# Editing a nanobody against a Holliday junction resolvase

The target is a Holliday junction resolvase from Nitrososphaerota, possibly a single domain of the protein. Such enzymes cut four-way DNA junctions.

Target sequence: MSYKRGRRLEYEVRDLFASRGWLVVRAAGSKPVDLVCIKGGQAVLVECKYNDRPSHEELEKLSEVSRVSGAKVLLAVRPKYGRLRILDPWTREEYALL

Starting nanobody: QVQLQESGGGLVQAGGSLRLSCAASGTIFIIINMGWYRQAPGKEREFVATILNSGFAKYADSVKGRFTISRDNAKNTVYLQMNSLKPEDTAVYYCAVDLEGPSLDLYWGQGTQVTVSS

The two are predicted to dock like this:
């Protein structure tokens, strides 16, 4: 059940970034994250969560991805009954794509 | 159920230093990250710094190089060493923790006033 919703969320987020001019690659096996988004020499790495939140371990893993890549790491969350939010995984600061 | 006790605020001259502390107590939850946010009069609350159990730390651009966040995991206590303080650092500083569980909301302290005079 959540696998279908999670896959659908990834496509939704891919389409959102693509609509704003990003090239989007879905990573095989969701490693290191679900989506790699590239525009103008910049990379943004996006982890998607449907009706869930990252565990303590997942947030620590994302911190290593951030350190190694030097790229911005974002969390895309969609609750069961609510809107898609794009967040900084650690500060919870919300981003709007322009 | 988490209780946050902040301390270390006060009045300081520009160029001075303060050290804030915040102890988390009253629960047996996994604390994911601990951090500091601040709110100046008439402004939105803004991120200052956060730190994971591993020591991975993130800072707002406005405080990088001047502020240092640290954490004592055995005491569930987070610290903010604030050096080279400027009048624009004047704000109420809030301790915040992220707890493992279903909610993405942060848990907030009562805040401590920091006032930097020129």
């Amino acid at each position: 059940m959540s696998y279908k919703r999670g896959r659908r969320l990834e496509y939704e987020v891919r389409d959102l970034f693509a609509s704003r001019g990003w090239l989007v690659v879905r990573a095989a096996g969701s490693k290191p994250v679900d989506l790699v988004c590239i525009k103008g020499g910049q990379a943004v790495l996006v982890e998607c969560k449907y009706n869930d939140r990252p565990s303590h371990e997942e947030l620590e893993k994302l911190s290593e991805v951030s350190r190694v890549s030097g790229a911005k790491v974002l969390l895309a969350v969609r609750p069961k009954y609510g809107r898609l939010r794009i967040l900084d995984p650690w500060t919870r600061e919300e981003y709007a794509l322009l | 159920q988490v209780q946050l006790q902040e301390s270390g605020g006060g009045l300081v001259q520009a160029g001075g230093s303060l050290r804030l502390s915040c102890a988390a107590s009253g629960t047996i939850f996994i604390i994911i990250n601990m951090g500091w946010y601040r709110q100046a009069p008439g402004k939105e609350r803004e991120f200052v710094a956060t730190i994971l159990n591993s020591g991975f730390a993130k800072y707002a651009d406005s405080v990088k190089g001047r502020f240092t966040i640290s954490r004592d995991n055995a005491k569930n206590t987070v610290y903010l060493q604030m050096n080279s303080l400027k009048p624009e650092d004047t704000a109420v500083y809030y301790c915040a923790v992220d707890l493992e569980g279903p909610s993405l909301d942060l848990y907030w302290g009562q805040g401590t006033q920091v006032t930097v005079s020129s």

The target's site combines a helical face (H56, E57, L59, E60, S63, S66), strand residues (L75, V77, L87) and loops (R53, P54, and D88 through E93). The nanobody's CDR1 and CDR2 loops lie along the helix and target W90, while CDR3 meets target R53 and R92. Numbering runs sequentially along each chain, with no antibody scheme.

All structures here are predicted, and every binding outcome is calculated from them rather than measured. Each trial edits the binder and is compared with the reference, the best design so far.

## Trial 1: S103T

What does an extra methyl group at this CDR3 position do?

Result: The edit comes out behind in the prediction. Threonine keeps serine's backbone hydrogen bond to target R53, and binder E100 gains a hydrogen bond to target H56. These contacts do not explain the setback. S103 stays.

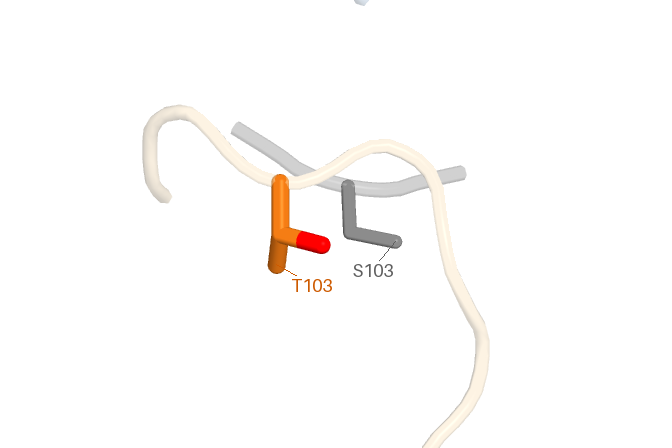
S103T is shown with the old side chain gray and the new one orange; target residues, blue in these close-ups, are too distant to be drawn here. Throughout, dashed lines are the polar contacts of just the one model drawn; the text counts only contacts that most of the models share.

## Trial 2: I32W+D98E

How does a bulkier CDR1 residue fare alongside a longer CDR3 acid?

Result: The calculation strongly disfavors the pair and cannot place the binder reliably. In the reference, I32 rests against target H56 and L59, and D98 forms salt bridges with target R53 and R92. Tryptophan may crowd the helix, or glutamate may overreach the arginines; the trial cannot separate them.

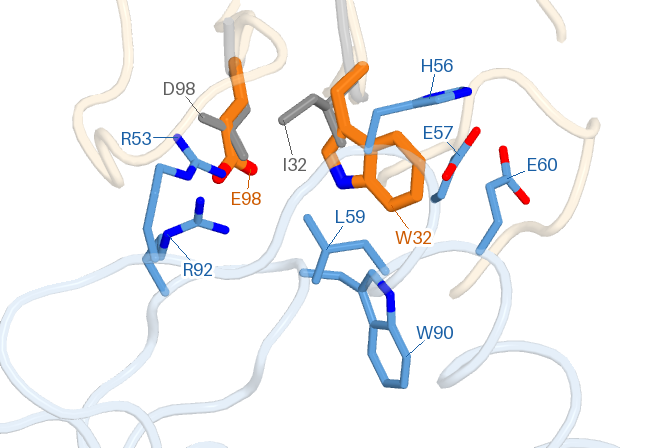
I32W+D98E is overlaid on the reference pose near target R53, H56, L59 and R92.

## Trial 3: S103G+L106I

What follows when CDR3 loses one side chain and rebranches another?

Result: The predicted effect is strongly negative, with no dependable binding pose. The reference's S103 bonds to target R53 through its backbone, and L106 leans on target R92. Glycine could loosen the loop and isoleucine could fit poorly, but neither is tested alone.

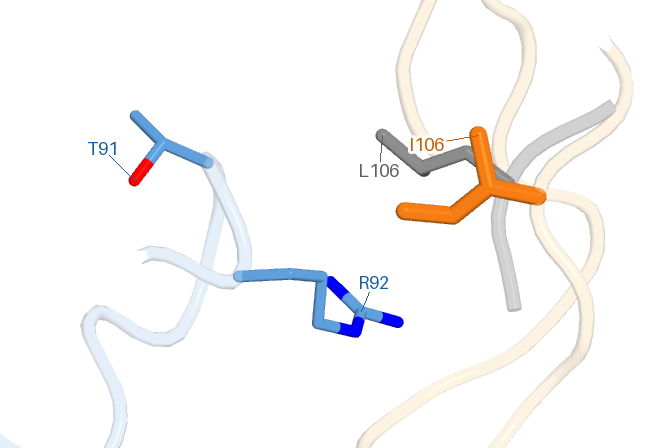
L106I is laid onto the reference pose beside target T91 and R92.

## Trial 4: F56N

What if a small amide replaces this CDR2 ring?

Result: A much weaker binder is expected, and its placement is uncertain. Binder F56 covers target S63, R67 and W90. Asparagine probably offers too little nonpolar surface to span the helix and the tryptophan.

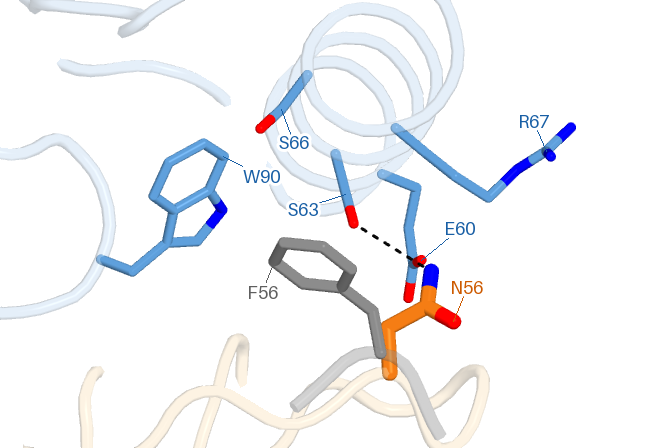
F56N appears with target E60, S63, S66, R67 and W90.

## Trial 5: G101S

How does the design respond when this CDR3 glycine gains a side chain?

Result: The calculation disfavors the edit. Glycine and serine both merely graze target R53, so the contacts offer no explanation. G101 is retained.

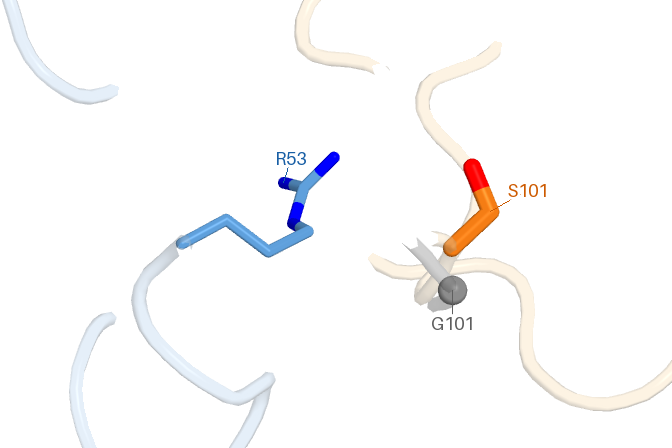
G101S is shown beside target R53.

## Trial 6: L99E

What does another negative charge in CDR3 bring?

Result: The variant falls far behind in the prediction, and no trustworthy pose emerges. Binder L99 hydrogen-bonds to target R53 through its backbone, which glutamate could also do. The leucine side chain may therefore support the loop, or a charge between binder D98 and E100 may disturb it.

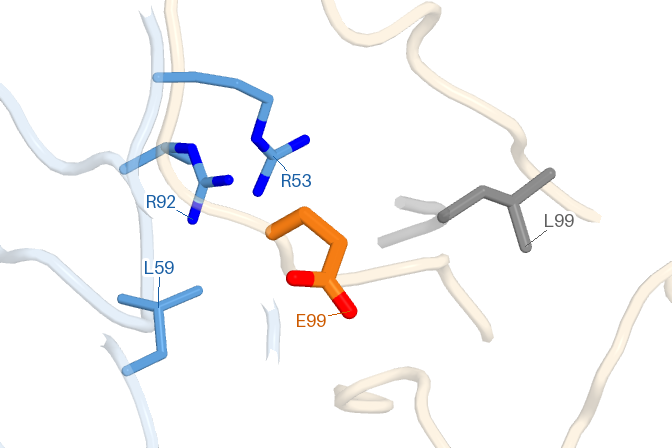
L99E is superimposed on the reference pose with target R53, L59 and R92.

## Trial 7: L104T

How does a shorter, more polar residue perform here in CDR3?

Result: It is heavily disfavored by the calculation, which leaves the binding arrangement unresolved. Binder L104 nestles against target R53, V77 and R92, and its backbone bonds to R92. Threonine likely leaves this partly hydrophobic patch underfilled.

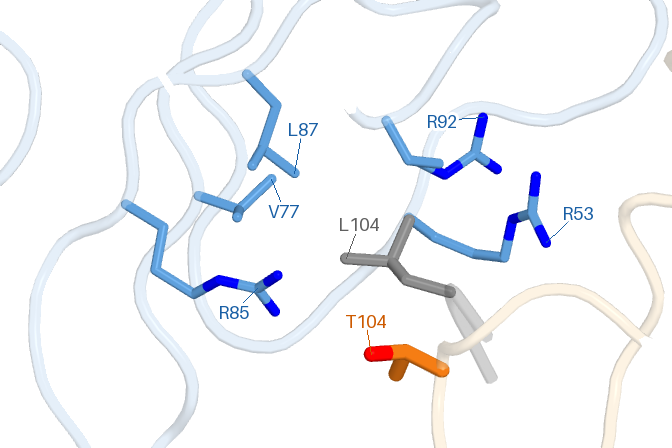
L104T is overlaid on the reference pose near target R53, V77, L87 and R92.

## Trial 8: L52Y+E100D

What happens with an aromatic ring in CDR2 and a shorter acid in CDR3?

Result: The pair is expected to bind much more weakly and has no reliable pose. Binder L52 sits against target E60 and W90, while E100 only brushes target S55 and H56. Crowding by tyrosine is plausible, though aspartate may contribute.

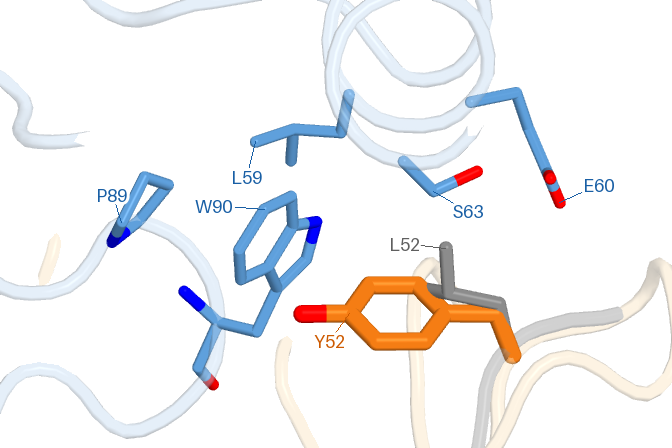
L52Y is laid onto the reference pose among target L59, E60, S63 and W90.

## Trial 9: I30R

What does a long, positive side chain do in CDR1?

Result: The edit comes out ahead in the prediction. Isoleucine simply lies against target H56. Arginine preserves that packing, adds a hydrogen bond to H56 and forms a salt bridge with target E57. Its reach and charge appear to suit this acidic helix. I30R joins the reference.

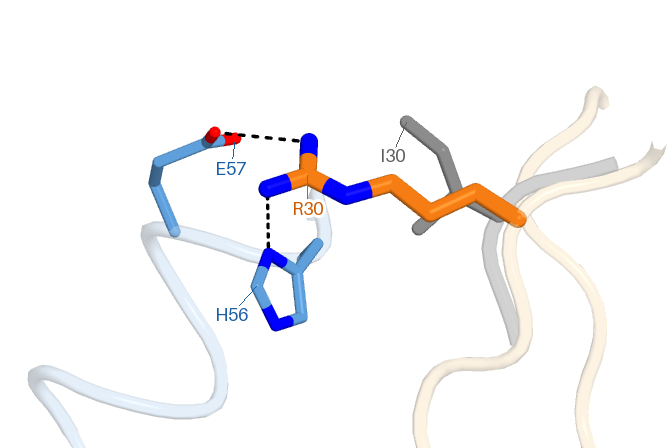
I30R is shown with target H56 and E57.

## Trial 10: F56P

How does proline fare in place of the CDR2 phenylalanine?

Result: The predicted effect is sharply negative, and the pose becomes uncertain. In this reference, binder F56 contacts target S63 and W90. Proline is nonpolar but compact, and it restricts the backbone. Together with F56N, this suggests that the broad aromatic ring matters.

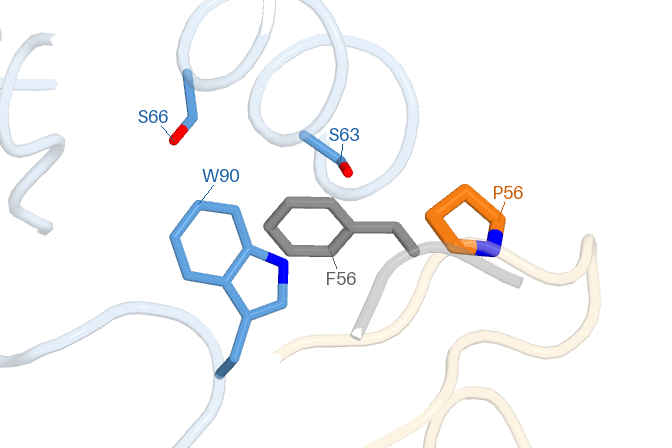
F56P appears near target S63, S66 and W90.

## Trial 11: G101T+L104W

What comes of enlarging two CDR3 residues together?

Result: The variant is expected to be a stronger binder. Where glycine grazed target R53, T101 makes a backbone hydrogen bond to it. W104 keeps leucine's contacts with target R53 and R92 and trades V77 for P54, L75 and L87. Binder K58 gains packing against target W90 and T91, while I32 leaves target L59.

Fuller coverage of the hydrophobic patch would fit the L104T outcome, but neither edit is isolated. Both enter the reference.

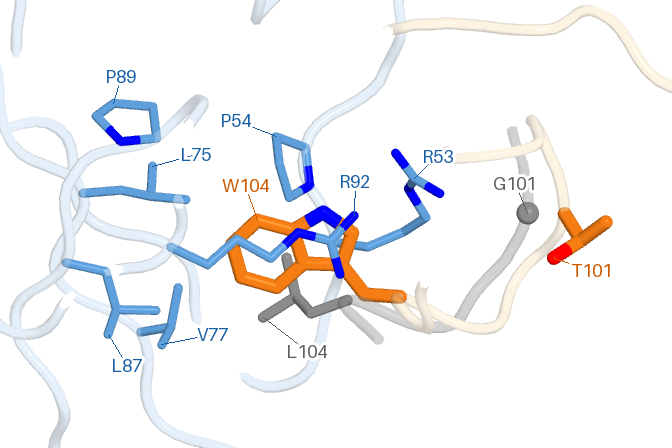
G101T+L104W is shown with target R53, P54, L75, V77, L87 and R92.

## Trial 12: I32V

Does trimming one carbon from this CDR1 residue matter?

Result: The prediction is about level. Valine meets target H56 as isoleucine does, so the extra carbon seems dispensable. Binder N53 and E100 gain hydrogen bonds to the target helix, while S103 loses its bond to target R53. The reference keeps I32.

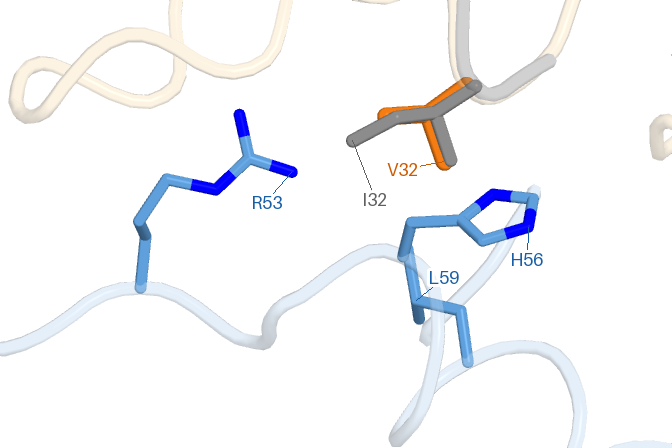
I32V appears with target R53, H56 and L59.

## Trial 13: P102D

What if an acid replaces the CDR3 proline?

Result: The predicted effect is roughly neutral. Both residues barely reach target R53, and aspartate forms no salt bridge. Binder R30 and E100 pick up hydrogen bonds to target H56 without an overall gain. P102 remains.

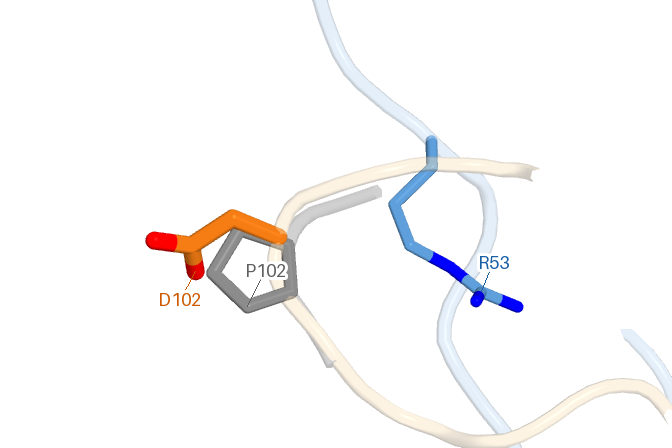
P102D is shown beside target R53.

## Trial 14: L106D

How does a negative charge perform at the end of CDR3?

Result: The design comes out far behind in the prediction. Aspartate replaces leucine's packing against target R92 with a salt bridge. Despite some gains along the helix, binder T50 loses its packing with target W90, and K58 with W90 and T91. The ion pair apparently cannot replace leucine's nonpolar fit.

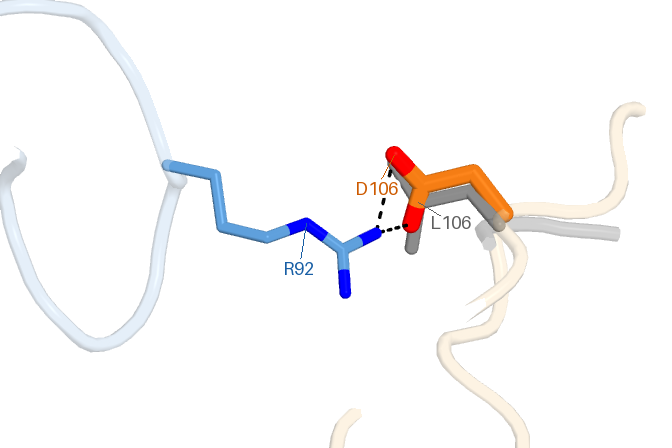
L106D is shown with target R92.

## Trial 15: L52V

What does shortening this CDR2 leucine change?

Result: The calculation has no clear preference. Valine keeps target E60 and exchanges W90 for L59. Binder R30, N33 and N53 gain helix contacts, while F47 and K58 lose contacts with target E93 and T91, respectively. These shifts may cancel out. L52 stays.

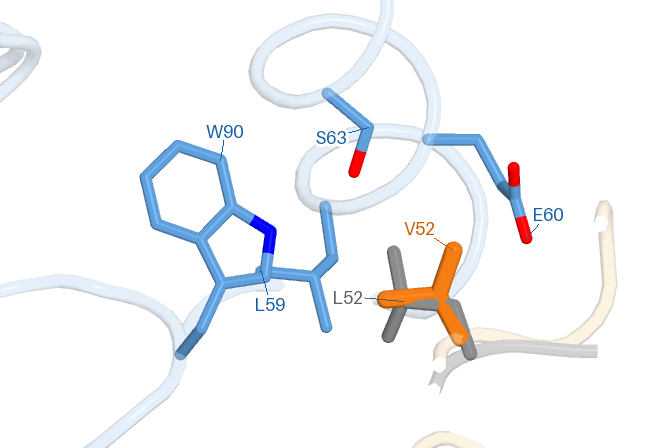
L52V appears among target L59, E60, S63 and W90.

## Trial 16: L106V

How does a smaller hydrophobic residue fare at this CDR3 position?

Result: Much weaker binding is predicted. Valine still touches target R92, but binder D98 loses its salt bridge with target R53, and T50 and K58 lose packing against the target's W90 loop. Being nonpolar seems insufficient; leucine's length and shape may keep the surrounding contacts aligned.

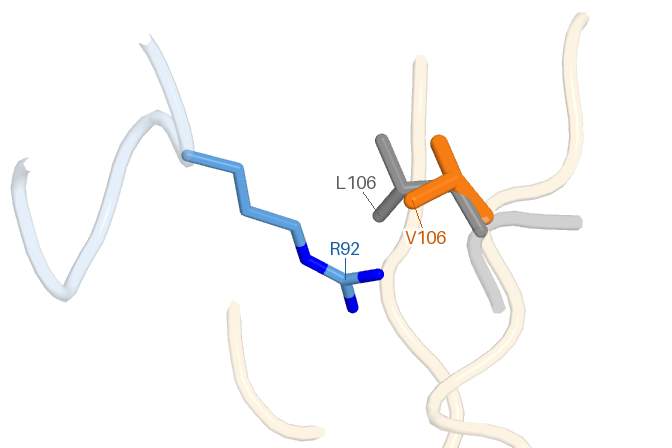
L106V is shown beside target R92.

## Trial 17: L106G

What happens with no side chain there at all?

Result: The calculation strongly disfavors it. Glycine hardly contacts target R92, and binder F47, T50 and K58 lose packing with target E93, W90 and T91, respectively. As with valine, binder E100 gains contacts with target H56, suggesting that the binder shifts toward the helix without leucine.

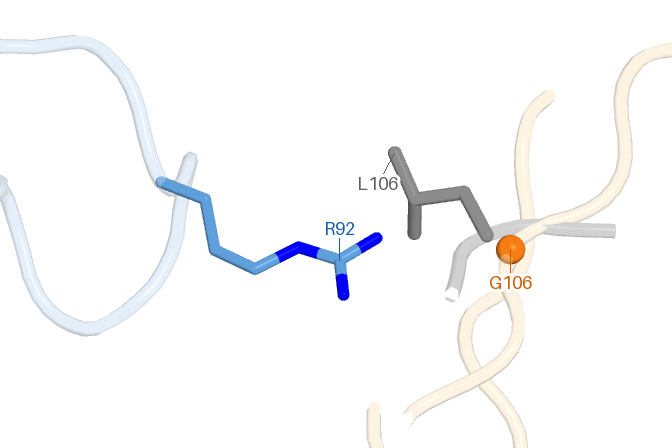
L106G appears with target R92.

## Trial 18: N33L

What does exchanging a CDR1 amide for a hydrocarbon do?

Result: The predicted effect is positive. In this reference, binder N33 scarcely touches target W90, whereas leucine packs against it, plausibly a better match for the aromatic ring. Binder T50 switches from packing against W90 to bonding with its backbone, L52 reaches target L59, and N53 adds a backbone bond to target E60. N33L is carried forward.

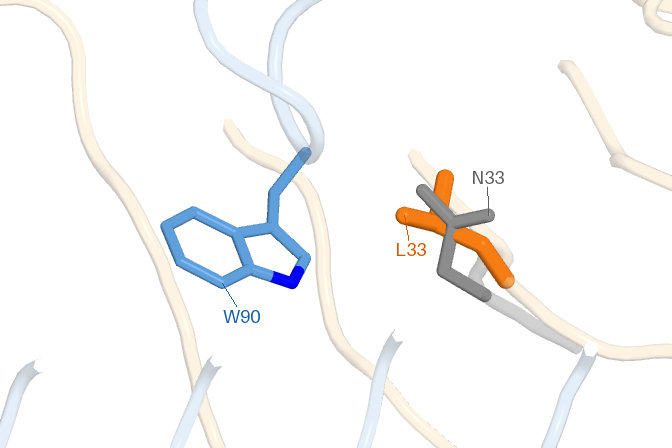
N33L is shown with target W90.

## Trial 19: K58V+L106Q

How does removing a CDR2 charge combine with an amide in CDR3?

Result: The pair lands far behind in the prediction. Valine retains contact with target W90 but gives up lysine's salt bridge to D88 and packing with T91. Glutamine only skims target R92, and binder D98 loses its salt bridge to target R53. Other replacements of L106 are costly by themselves, so the share due to K58V is unknown.

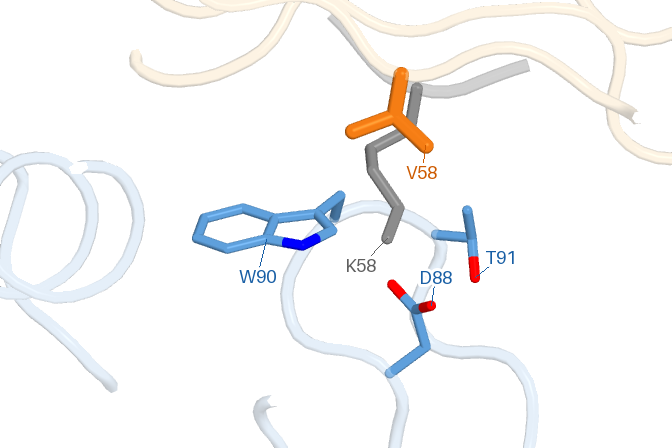
K58V appears with target D88, W90 and T91.

## The final design

The best design carries I30R+N33L+G101T+L104W. It comes out far ahead of the start in the prediction, with a confidently modelled interface.

Final sequence: QVQLQESGGGLVQAGGSLRLSCAASGTIFRIILMGWYRQAPGKEREFVATILNSGFAKYADSVKGRFTISRDNAKNTVYLQMNSLKPEDTAVYYCAVDLETPSWDLYWGQGTQVTVSS

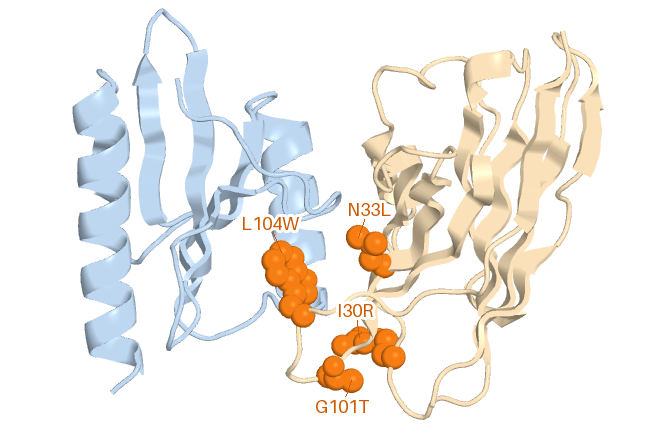
The final complex shows the target in pale blue, the binder in pale orange and the changed side chains as orange spheres.

## What this target wants from a binder

Along the target helix, the predictions favor arginine at binder position 30, reaching H56 and E57. Binder positions 32 and 52 accept modest aliphatic residues, including valine. Around target W90, the preference is for nonpolar cover from binder L33 and F56, with K58 pairing with target D88 alongside.

At target R53 and R92, the favored design uses binder D98 for salt bridges and the CDR3 backbone for hydrogen bonds. Binder W104, favored together with T101, extends onto target P54, L75 and L87. Binder position 106 favors leucine over every alternative tried, even one that makes a salt bridge.

The predictions argue against shrinking binder F56, L104 or L106, and against L99E, S103T and G101S. Large aromatics at binder positions 32 and 52 also warrant caution, though each is tested only alongside another edit.